A protein surface that mixes exposed nonpolar side chains with positive charges poses a chemical problem: a binder must cover the greasy parts while leaving the charged groups with water or a suitable partner. The site here, on the regulatory protein RecX from Coriobacteriales, is such a surface, mostly helical, with leucines and alanines set among arginines and amides.

Target sequence: MSDFEIRVELPDKNHYPSFGRKRGSVFYIEDSSGEEKILVPVAVARSLKKSLDCDEIYPTSRAEFFYQLGEIAQRCATQRLANLLNRRDYSCMEASRKLQEDGYARQTIEELIEHAKKGRALDDQRYAALYIRSKINVGWGPKRIEKELALKGINLNEIEGWPEEFIDLENQTERAYELASTRSLCGKNDFQKLVRFLMSRGFAMSDAIPAVKRVLKEAAEKEQ

Starting minibinder, 91 residues: MSSSEEEKLEAEYLKRAIRRFFFYLLAATDEKDEEKARKIGKKIIKIIKKASKEVKKKALKVLLNQAREYGEEAKNPFFRFFYKLFKKAAR

In silico complex, binder last:
């Protein structure tokens, strides 16, 4: 009959880690082994402590303990993801990153994300399509959209219909021209300033330069 | 906000709520999780019943996709119970 003991410590209310979110500490001893410590998400620590205090679980070995800990972690991570999705849509990478910051194990996160993709609770194609349309409407060029989606774990080369279903590639110089036309001209270095502005909004130089040349030509013609 | 824009927002909320609900329902492992899922499900039924004909059509499309996408998991009795109730509410 092995002797197995567990103790849970919730994080100090006044301690703030320099990275990630607060963790709970779980200490366990099996027989005469030294005490071992693992860090778990706060939600897992709270759930484990409650289950132990209420006699809902009685692990008697390391194997049984880690099995039950895994079940608790899976349930807590599921609830966390459901709560995130209650407020807005997430990319798979965003959701994964949130769970990593909470301290969930990689395998727990990977299995949860795959299950959420099955019923399309998470769906990068849907996420990207809505993001692209939203950012086009506020004047972003394709390069900025691509860069920002990459930070969310989305490679635009893998998105169905990109770019033809979302943008007219032949219309990007005109879009750049329209955006540059909203800018005030100061009379000094306007070409460089306008090209830099358009590139910061995600337009390629091949679209920005013709657009700016057109804006400046038209401005000079009106002063005549 | 125009009536058409309010309808679009309602549809997007409802579609996300349905997807989140079945994701959560299938992950429920104990009586407390099941009770929470039942409360969420009842809330969604009320929203579907009050929705316009166009929003109901969009909700129904998402609902049908849920059964197709989940395959064998859609045979879960709680899944089938709420699937039928959501479908009836969208009629």
């Amino acid at each position: 009959m092995s002797d197995f003991e567990i103790r849970v410590e919730l994080p100090d209310k006044n301690h703030y880690p320099s990275f990630g979110r607060k963790r709970g500490s779980v200490f366990y001893i099996e027989d005469s082994s030294g005490e071992e410590k693992i860090l778990v998400p706060v939600a897992v620590a709270r759930s484990l402590k409650k289950s132990l205090d209420c006699d809902e679980i009685y692990p008697t070995s390391r194997a049984e303990f880690f099995y039950q800990l895994g079940e608790i972690a899976q349930r807590c991570a599921t609830q966390r993801l459901a709560n995130l999705l209650n407020r807005r849509d997430y990319s798979c990478m965003e959701a994964s990153r949130k769970l990593q910051e909470d301290g969930y194990a990689r395998q727990t996160i990977e299995e949860l994300i795959e299950h959420a993709k099955k019923g399309r609770a998470l769906d990068d194609q849907r996420y990207a399509a809505l993001y692209i349309r939203s950012k086009i409407n506020v004047g972003w060029g394709p390069k900025r959209i691509e860069k920002e989606l990459a930070l969310k774990g989305i490679n635009l080369n893998e998105i169905e219909g990109w770019p033809e279903e979302f943008i007219d590639l032949e219309n990007q110089t005109e879009r750049a021209y329209e955006l540059a036309s909203t800018r005030s001209l100061c009379g000094k270095n306007d070409f460089q300033k306008l090209v830099r502005f358009l590139m910061s909004r995600g337009f390629a130089m091949s679209d920005a330069i013709p657009a700016v040349k057109r804006v400046l030509k038209e401005a000079a013609e009106k002063e005549q | 906000m125009s009536s058409s824009e309010e309808e679009k927002l309602e549809a997007e909320y409802l579609k996300r709520a349905i997807r989140r609900f079945f994701f959560y329902l299938l992950a429920a492992t104990d009586e407390k999780d099941e009770e929470k899922a039942r409360k969420i499900g009842k809330k969604i039924i009320k929203i579907i019943k009050k929705a316009s004909k166009e929003v109901k059509k969009k909700a129904l499309k998402v609902l049908l996709n849920q059964a197709r996408e989940y395959g064998e998991e859609a045979k879960n009795p709680f899944f089938r119970f709420f699937y039928k109730l959501f479908k009836k509410a969208a009629r």

All structures and binding outcomes described here come from computation, and none has been measured. Each round makes substitutions in the baseline, the best design so far. Substituted positions always belong to the binder, and the target's residues are identified as such.

## Round 1: R19S, Y24F, Y70K

In helix 1, R19 lies against target R120, A121 and R126, and Y24 hydrogen-bonds to target Q79. Y70, in helix 3, rests on target K118 and G119. Together the substitutions are predicted to impair binding greatly. The variant has no reliable placement on the target, and the loss cannot be assigned to any one change.

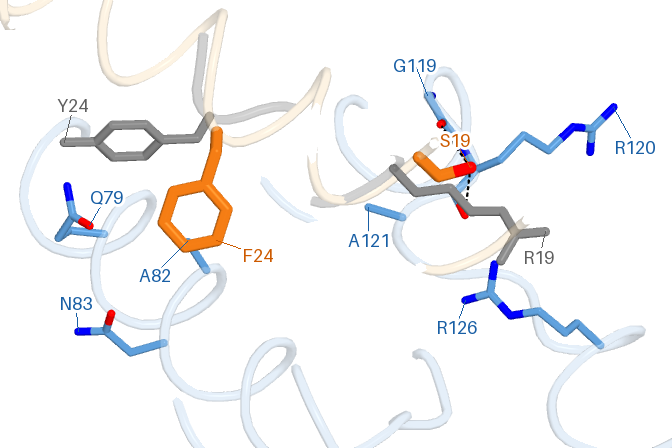
R19S and Y24F near target Q79, R120 and R126, with old side chains gray, new ones orange and target residues blue. These views use one predicted model apiece and draw its polar contacts as dashes; only those that persist from model to model count as bonds in the text.

## Round 2: F23V, A27N, T29E

F23 reaches from helix 1 into a largely nonpolar patch formed by target T78, L81, L112, A116 and A121. A27 also meets target T78, while T29, in a loop, grazes target R75. This set is computed to be strongly unfavorable, and no dependable complex emerges. Valine may be too short to fill the patch, though the other changes could contribute.

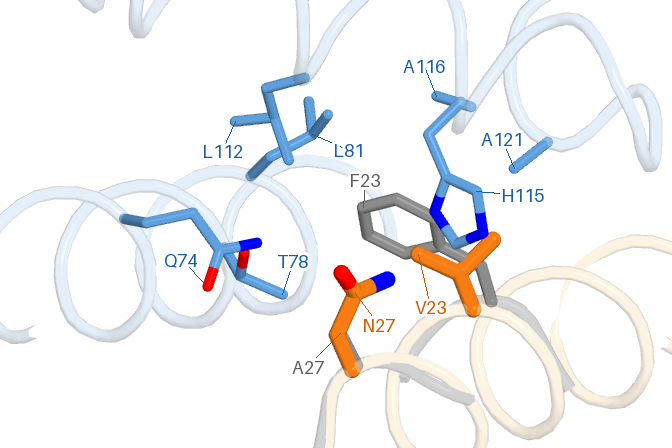
F23V and A27N, overlaid on the baseline pose, with target T78, L81, L112 and A116.

## Round 3: R16L, A27G, E73Q

R16, in helix 1, hydrogen-bonds to the backbone of target L85 and N86 and leans on target R88. A27 contacts target T78, and the loop residue E73 has a hydrogen bond to target H115 and a salt bridge to target K118. The variant is far inferior by the score.

The binder shifts, bringing L16 against target R126. G27 only brushes the surface, and Q73 keeps the hydrogen bond but, being neutral, loses the salt bridge. Any of these changes might account for the cost.

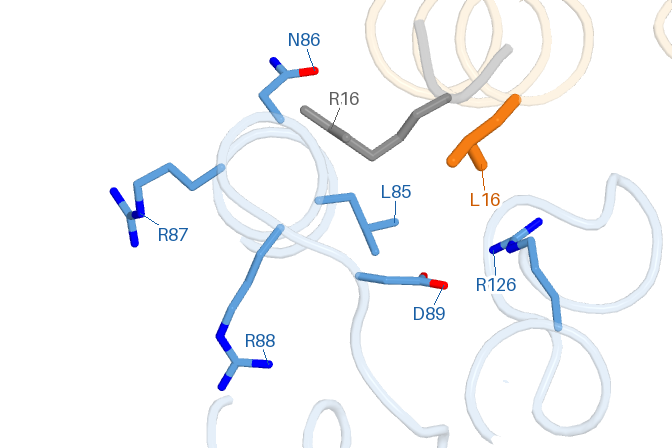
R16L with target L85, N86, R88 and R126.

## Round 4: A27Q, E69D, Y70D

A27 sits against target T78. In helix 3, E69 forms a salt bridge with target R120, and Y70 covers target K118 and G119. By the model, the variant is much less likely to bind, and its position is uncertain. Acidic residues might seem suited to this basic stretch, but aspartate has neither glutamate's reach nor tyrosine's broad face, and glutamine may crowd position 27.

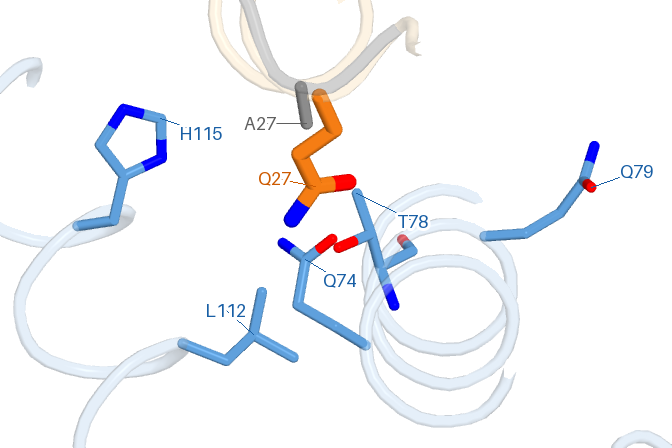
A27Q, overlaid on the baseline pose, with target Q74, T78 and Q79.

## Round 5: R19Y, F23Q, K32D

R19 lies near the like charge of target R126, as does K32 of helix 2 near target K50. F23 occupies the nonpolar patch. The combination is predicted to impair binding severely, leaving no trustworthy pose. A polar amide in the patch plausibly costs more than any relief of repulsion returns.

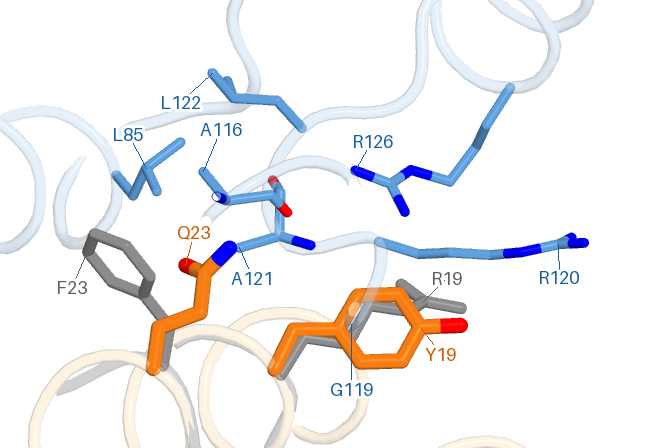
F23Q and R19Y, overlaid on the baseline pose, with target L85, A116, R120 and R126.

## Round 6: K36L

K36, in helix 2, makes only glancing contact with target Q79. Its replacement is computed to be highly unfavorable, and the binder can no longer be placed with confidence. So slight a contact does not explain so large an effect.

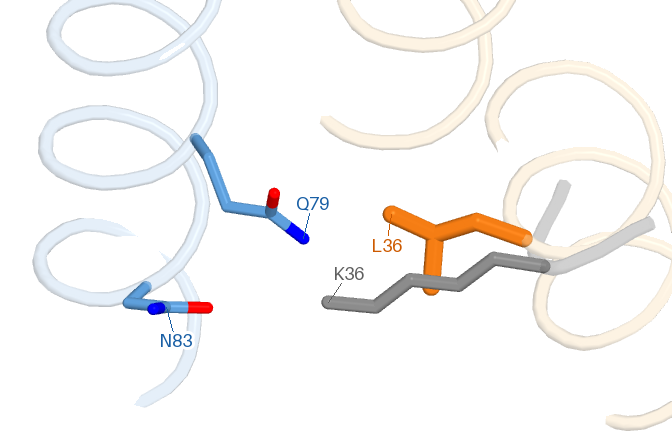
K36L, overlaid on the baseline pose, with target Q79 and N83.

## Round 7: F23W

This substitution enlarges the ring nestled among target T78, L81, L112, A116 and A121. By the score, tryptophan is far inferior, and it yields no convincing complex. Because the change is made alone, it shows that aromatic character is not sufficient here. The indole is probably the wrong size or shape for the space.

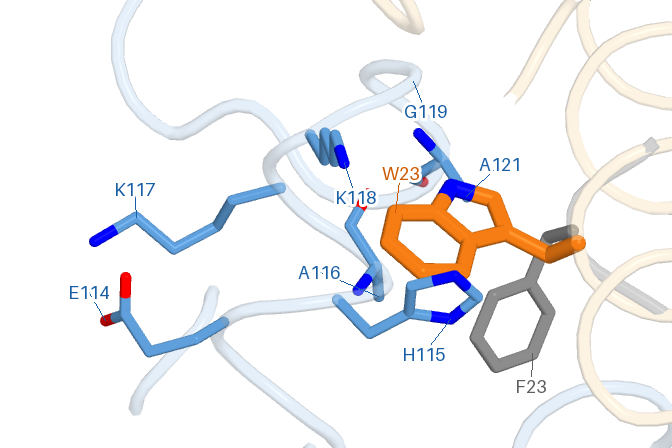
F23W, overlaid on the baseline pose, with target H115, A116, G119 and A121.

## Round 8: F23L, Y24F, E69M

F23 fills the nonpolar patch, Y24 hydrogen-bonds to target Q79, and E69 pairs with target R120. The resulting design is much less likely to bind, by the model, and has no well-defined pose. Leucine may be a poor stand-in for a flat ring, but a hydroxyl and a charge disappear at the same time.

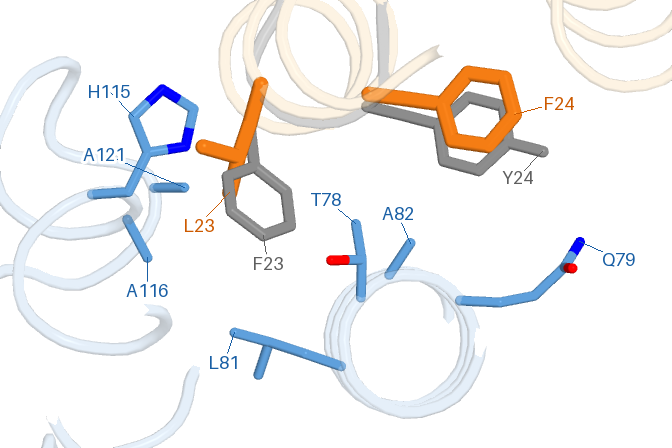
F23L and Y24F, overlaid on the baseline pose, with target Q79, L81, A82 and A116.

## Round 9: R20L

R20, in helix 1, stretches along target A82, L85 and N86 and hydrogen-bonds to the last of these. Leucine is predicted to impair binding sharply, with no reliable complex to inspect. The position seems to need a long chain with a polar tip, which can both pack and donate hydrogen bonds. Leucine can only pack.

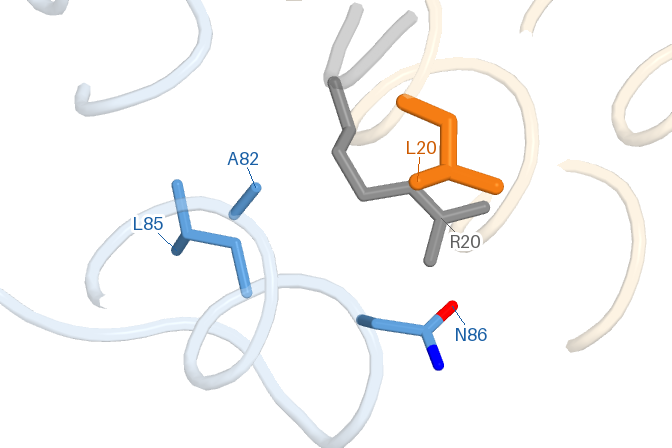
R20L with target A82, L85 and N86.

## Round 10: R19Y, F23V, A27G

These positions run along one face of helix 1, meeting target R120 and R126, the nonpolar patch and target T78, respectively. The set is computed to be very unfavorable, and its placement is unresolved. Lost nonpolar bulk is a likely contributor, and glycine also tends to destabilize helices.

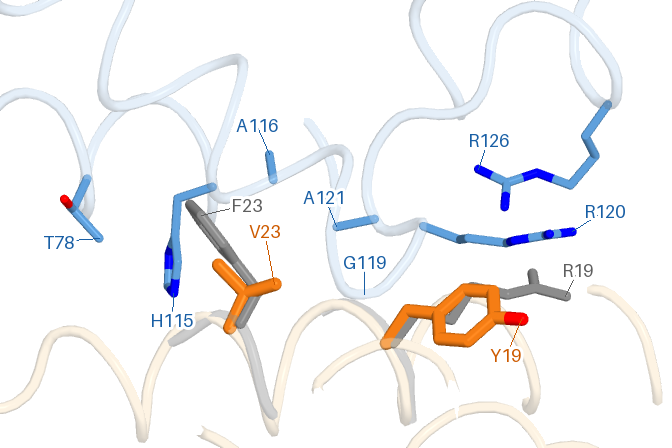
F23V and R19Y, overlaid on the baseline pose, with target A116, R120, A121 and R126.

## Round 11: E12L, R16K, D33E

E12, in helix 1, has no consistent partner on the target. R16 bonds to the backbone of target L85 and N86, and D33 of helix 2 touches target R75. The variant is markedly inferior by the score.

In a shifted pose, L12 reaches target L130, K16 lies against target D89 and R126, and E33 skims target Q79. The leucine pairing looks reasonable, so suspicion falls on a lysine beside an arginine or on the change at 33, though neither is isolated.

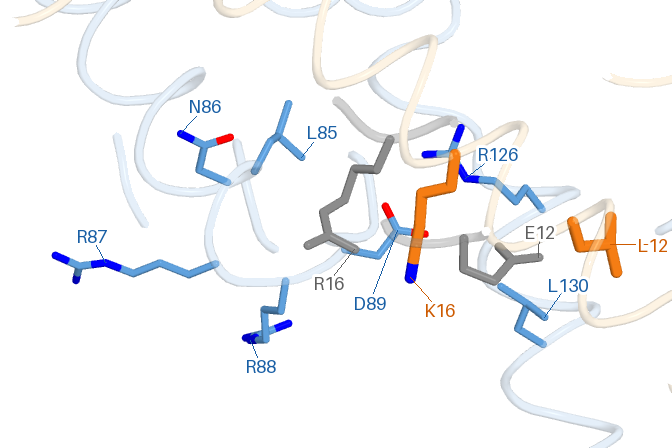
R16K and E12L with target D89, R126 and L130.

## Round 12: R16A

The baseline is still the starting design. Alanine removes the side chain that bonds to the backbone of target L85 and N86 and rests on target R88. The substitution is predicted to improve binding and is carried forward.

The binder resettles, with A16 against target R126 and Y13 on target L130. R19 gains a hydrogen bond to the backbone of target G119, although it also nears the charge of target R120, and R20 gives up its bond to target N86. A small, neutral side chain probably permits a better overall fit. Hydrogen bonds seen in one pose do not prove that a residue is worth keeping.

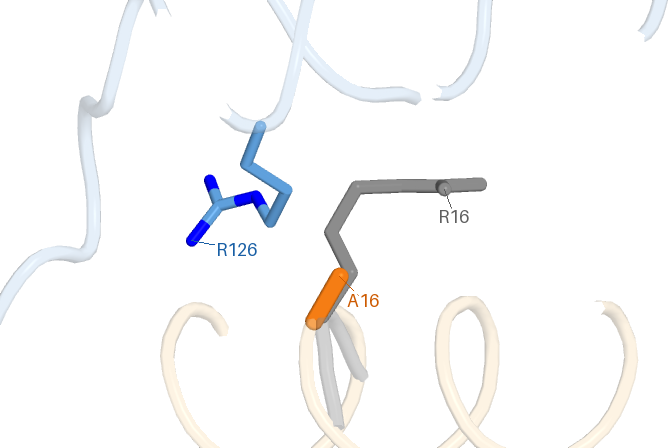
R16A beside target R126, with the old binder overlaid on the new pose.

## Round 13: E69N

In the new baseline, E69 only brushes target K118, G119 and R120. With asparagine there, the design is far less likely to bind, by the model.

N69 remains marginal. F23 adds contacts with target L112 and H115, but Y13 leaves target L130 and R19 loses its bond to target G119. Glutamate's negative charge may help orient the binder over this basic stretch even without close contact.

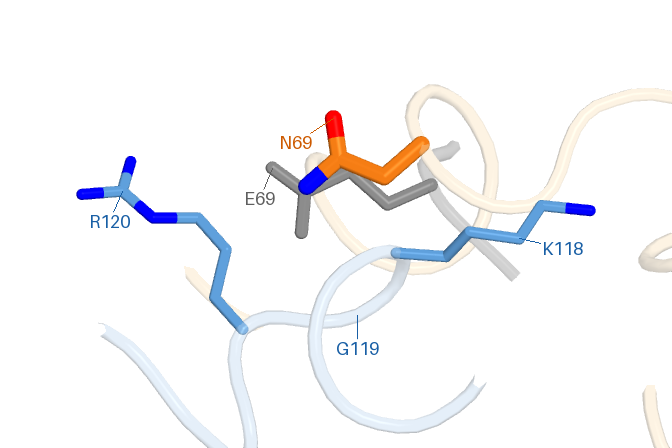
E69N with target K118, G119 and R120.

## Round 14: N65F

N65, in helix 3, makes no lasting contact with the target. Phenylalanine here is computed to be strongly unfavorable. The ring settles on target G119 and R120, while R19 loses its hydrogen bond to that glycine's backbone. The added bulk may disturb a polar interaction that is worth more than the new packing.

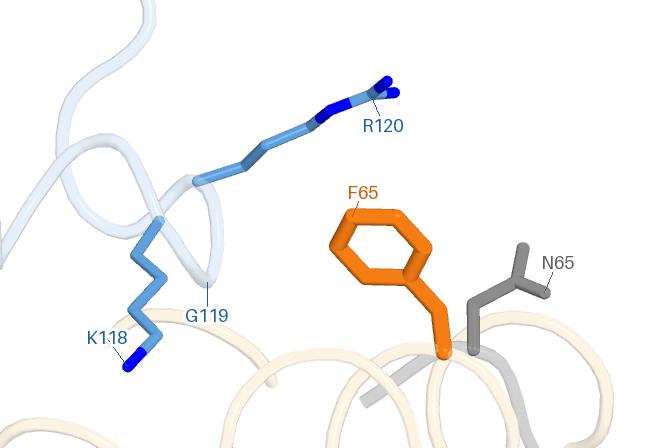
N65F with target K118, G119 and R120.

## Round 15: E12L, K15E, Y24F

All three positions are in helix 1. E12 now grazes target L130, K15 has no regular partner, and Y24 rests on target A82 and N86, without its original hydrogen bond. The variant is superior by the score and becomes the baseline.

L12 packs against target L130, E15 lightly touches target R120, and F24 keeps the tyrosine's contacts. A nonpolar partner for a leucine and an acid near an arginine both make chemical sense, but the credit belongs to the set. E12L and Y24F appeared earlier in losing combinations, which shows how little a group's result says about each member.

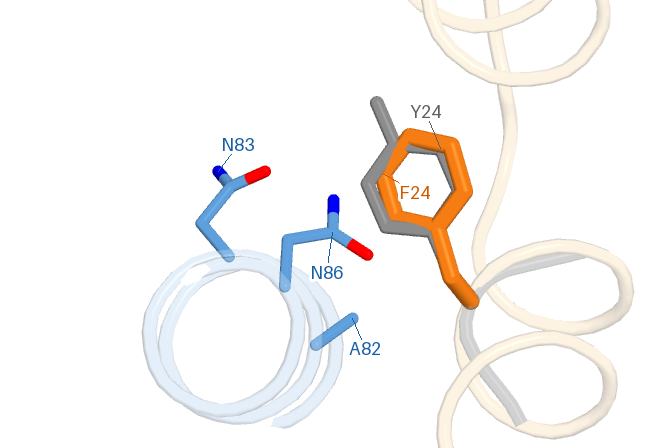
Y24F with target A82, N83 and N86.

## Round 16: R19S

R19 hydrogen-bonds to the backbone of target G119 but sits close to the positive charges of target R120 and R126. Serine is predicted to leave binding about unchanged, so the baseline stays.

S19 still touches target R120. E15 gains a salt bridge to target R126 while approaching the like charge of target D123, and E73 loses its bridge to target K118. The gains, including reduced repulsion between arginines, appear to cancel the losses.

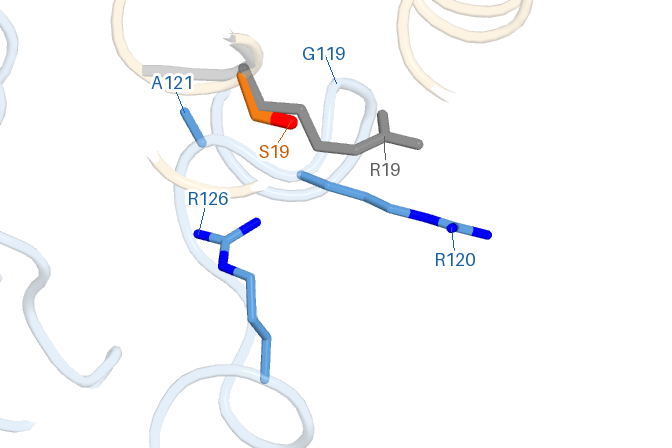
R19S with target G119, R120, A121 and R126.

## Round 17: E7I, R19S, R20K

E7, in helix 1, has no stable target contact, and R19 bonds to target G119. R20 now lies along target L85, R88 and D89, hydrogen-bonding to the leucine's backbone and forming a salt bridge with the aspartate. The set is computed to be roughly neutral and is not carried forward.

I7 stays unengaged, and S19 this time bonds to the backbone of target G119. K20 keeps the bond to target L85 and touches target A121, without the salt bridge. Lysine seems to preserve the reach and hydrogen-bond donor that leucine lacked in round 9, albeit on a different baseline.

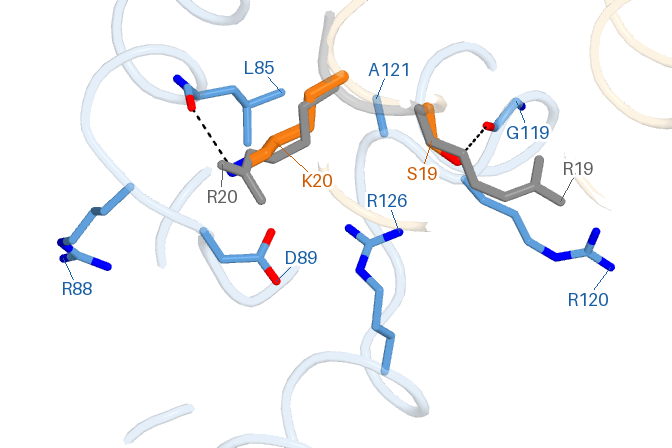
R20K and R19S with target L85, D89, G119 and A121.

## Round 18: L12Y, A27L, E69T

L12 rests on target L130. A27 lightly touches target T78, Q79 and A82, and E69 skirts target K118 through R120. These substitutions are predicted to impair binding, and the baseline is retained.

Y12 covers target A129 and L130, L27 meets target T78, T69 contacts target K118, and K36 gains a hydrogen bond to target N83. These added contacts do not explain the decline. Losing the charge at 69 is a candidate, consistent with round 13.

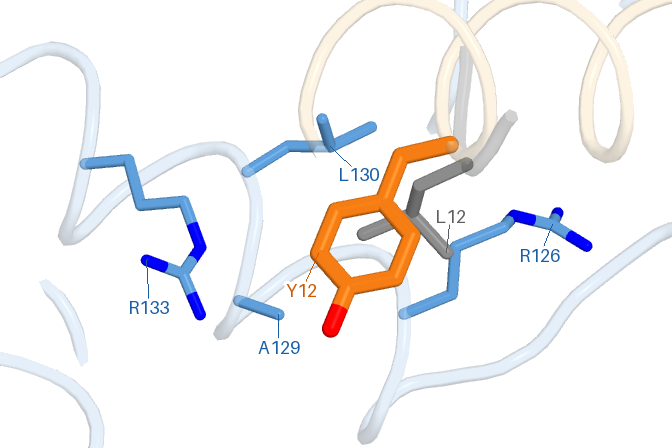
L12Y with target R126, A129, L130 and R133.

## The resulting design

The best design overall comes from round 15. It carries E12L, K15E, R16A and Y24F, has a confidently modelled interface, and is predicted to bind better than the start.

Final sequence: MSSSEEEKLEALYLEAAIRRFFFFLLAATDEKDEEKARKIGKKIIKIIKKASKEVKKKALKVLLNQAREYGEEAKNPFFRFFYKLFKKAAR

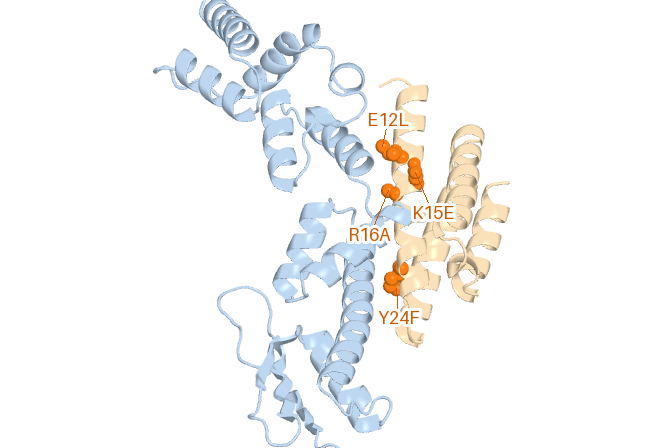
The whole final complex, with the target pale blue, the binder pale orange and side chains that differ from the start as orange spheres.

## What this target wants

The predictions favor a helix that lays phenylalanine 23 against target L81, A82, L85, A116 and A121, with a second aromatic ring at 24 over target A82 and N86. Every variant that replaces F23 fares much worse, although only tryptophan is tested alone. Position 20 favors a long, basic side chain, arginine or apparently lysine, that can hydrogen-bond to the backbone of target L85. Position 16 does best small, beside target R126. In that pose L12 and Y13 cover target L130, and L9 reaches target R133.

Along the basic edge, the favored design keeps glutamate at 69 and 73, with Q66 and Y70 engaging target G119, while position 19 accepts arginine or serine. The predictions argue against neutralizing E69, adding a bulky ring at 65, or putting leucine at 20 or 36. They favor nonpolar groups sized to the target's nonpolar patches, with polar and acidic groups kept beside its exposed backbone and positive charges.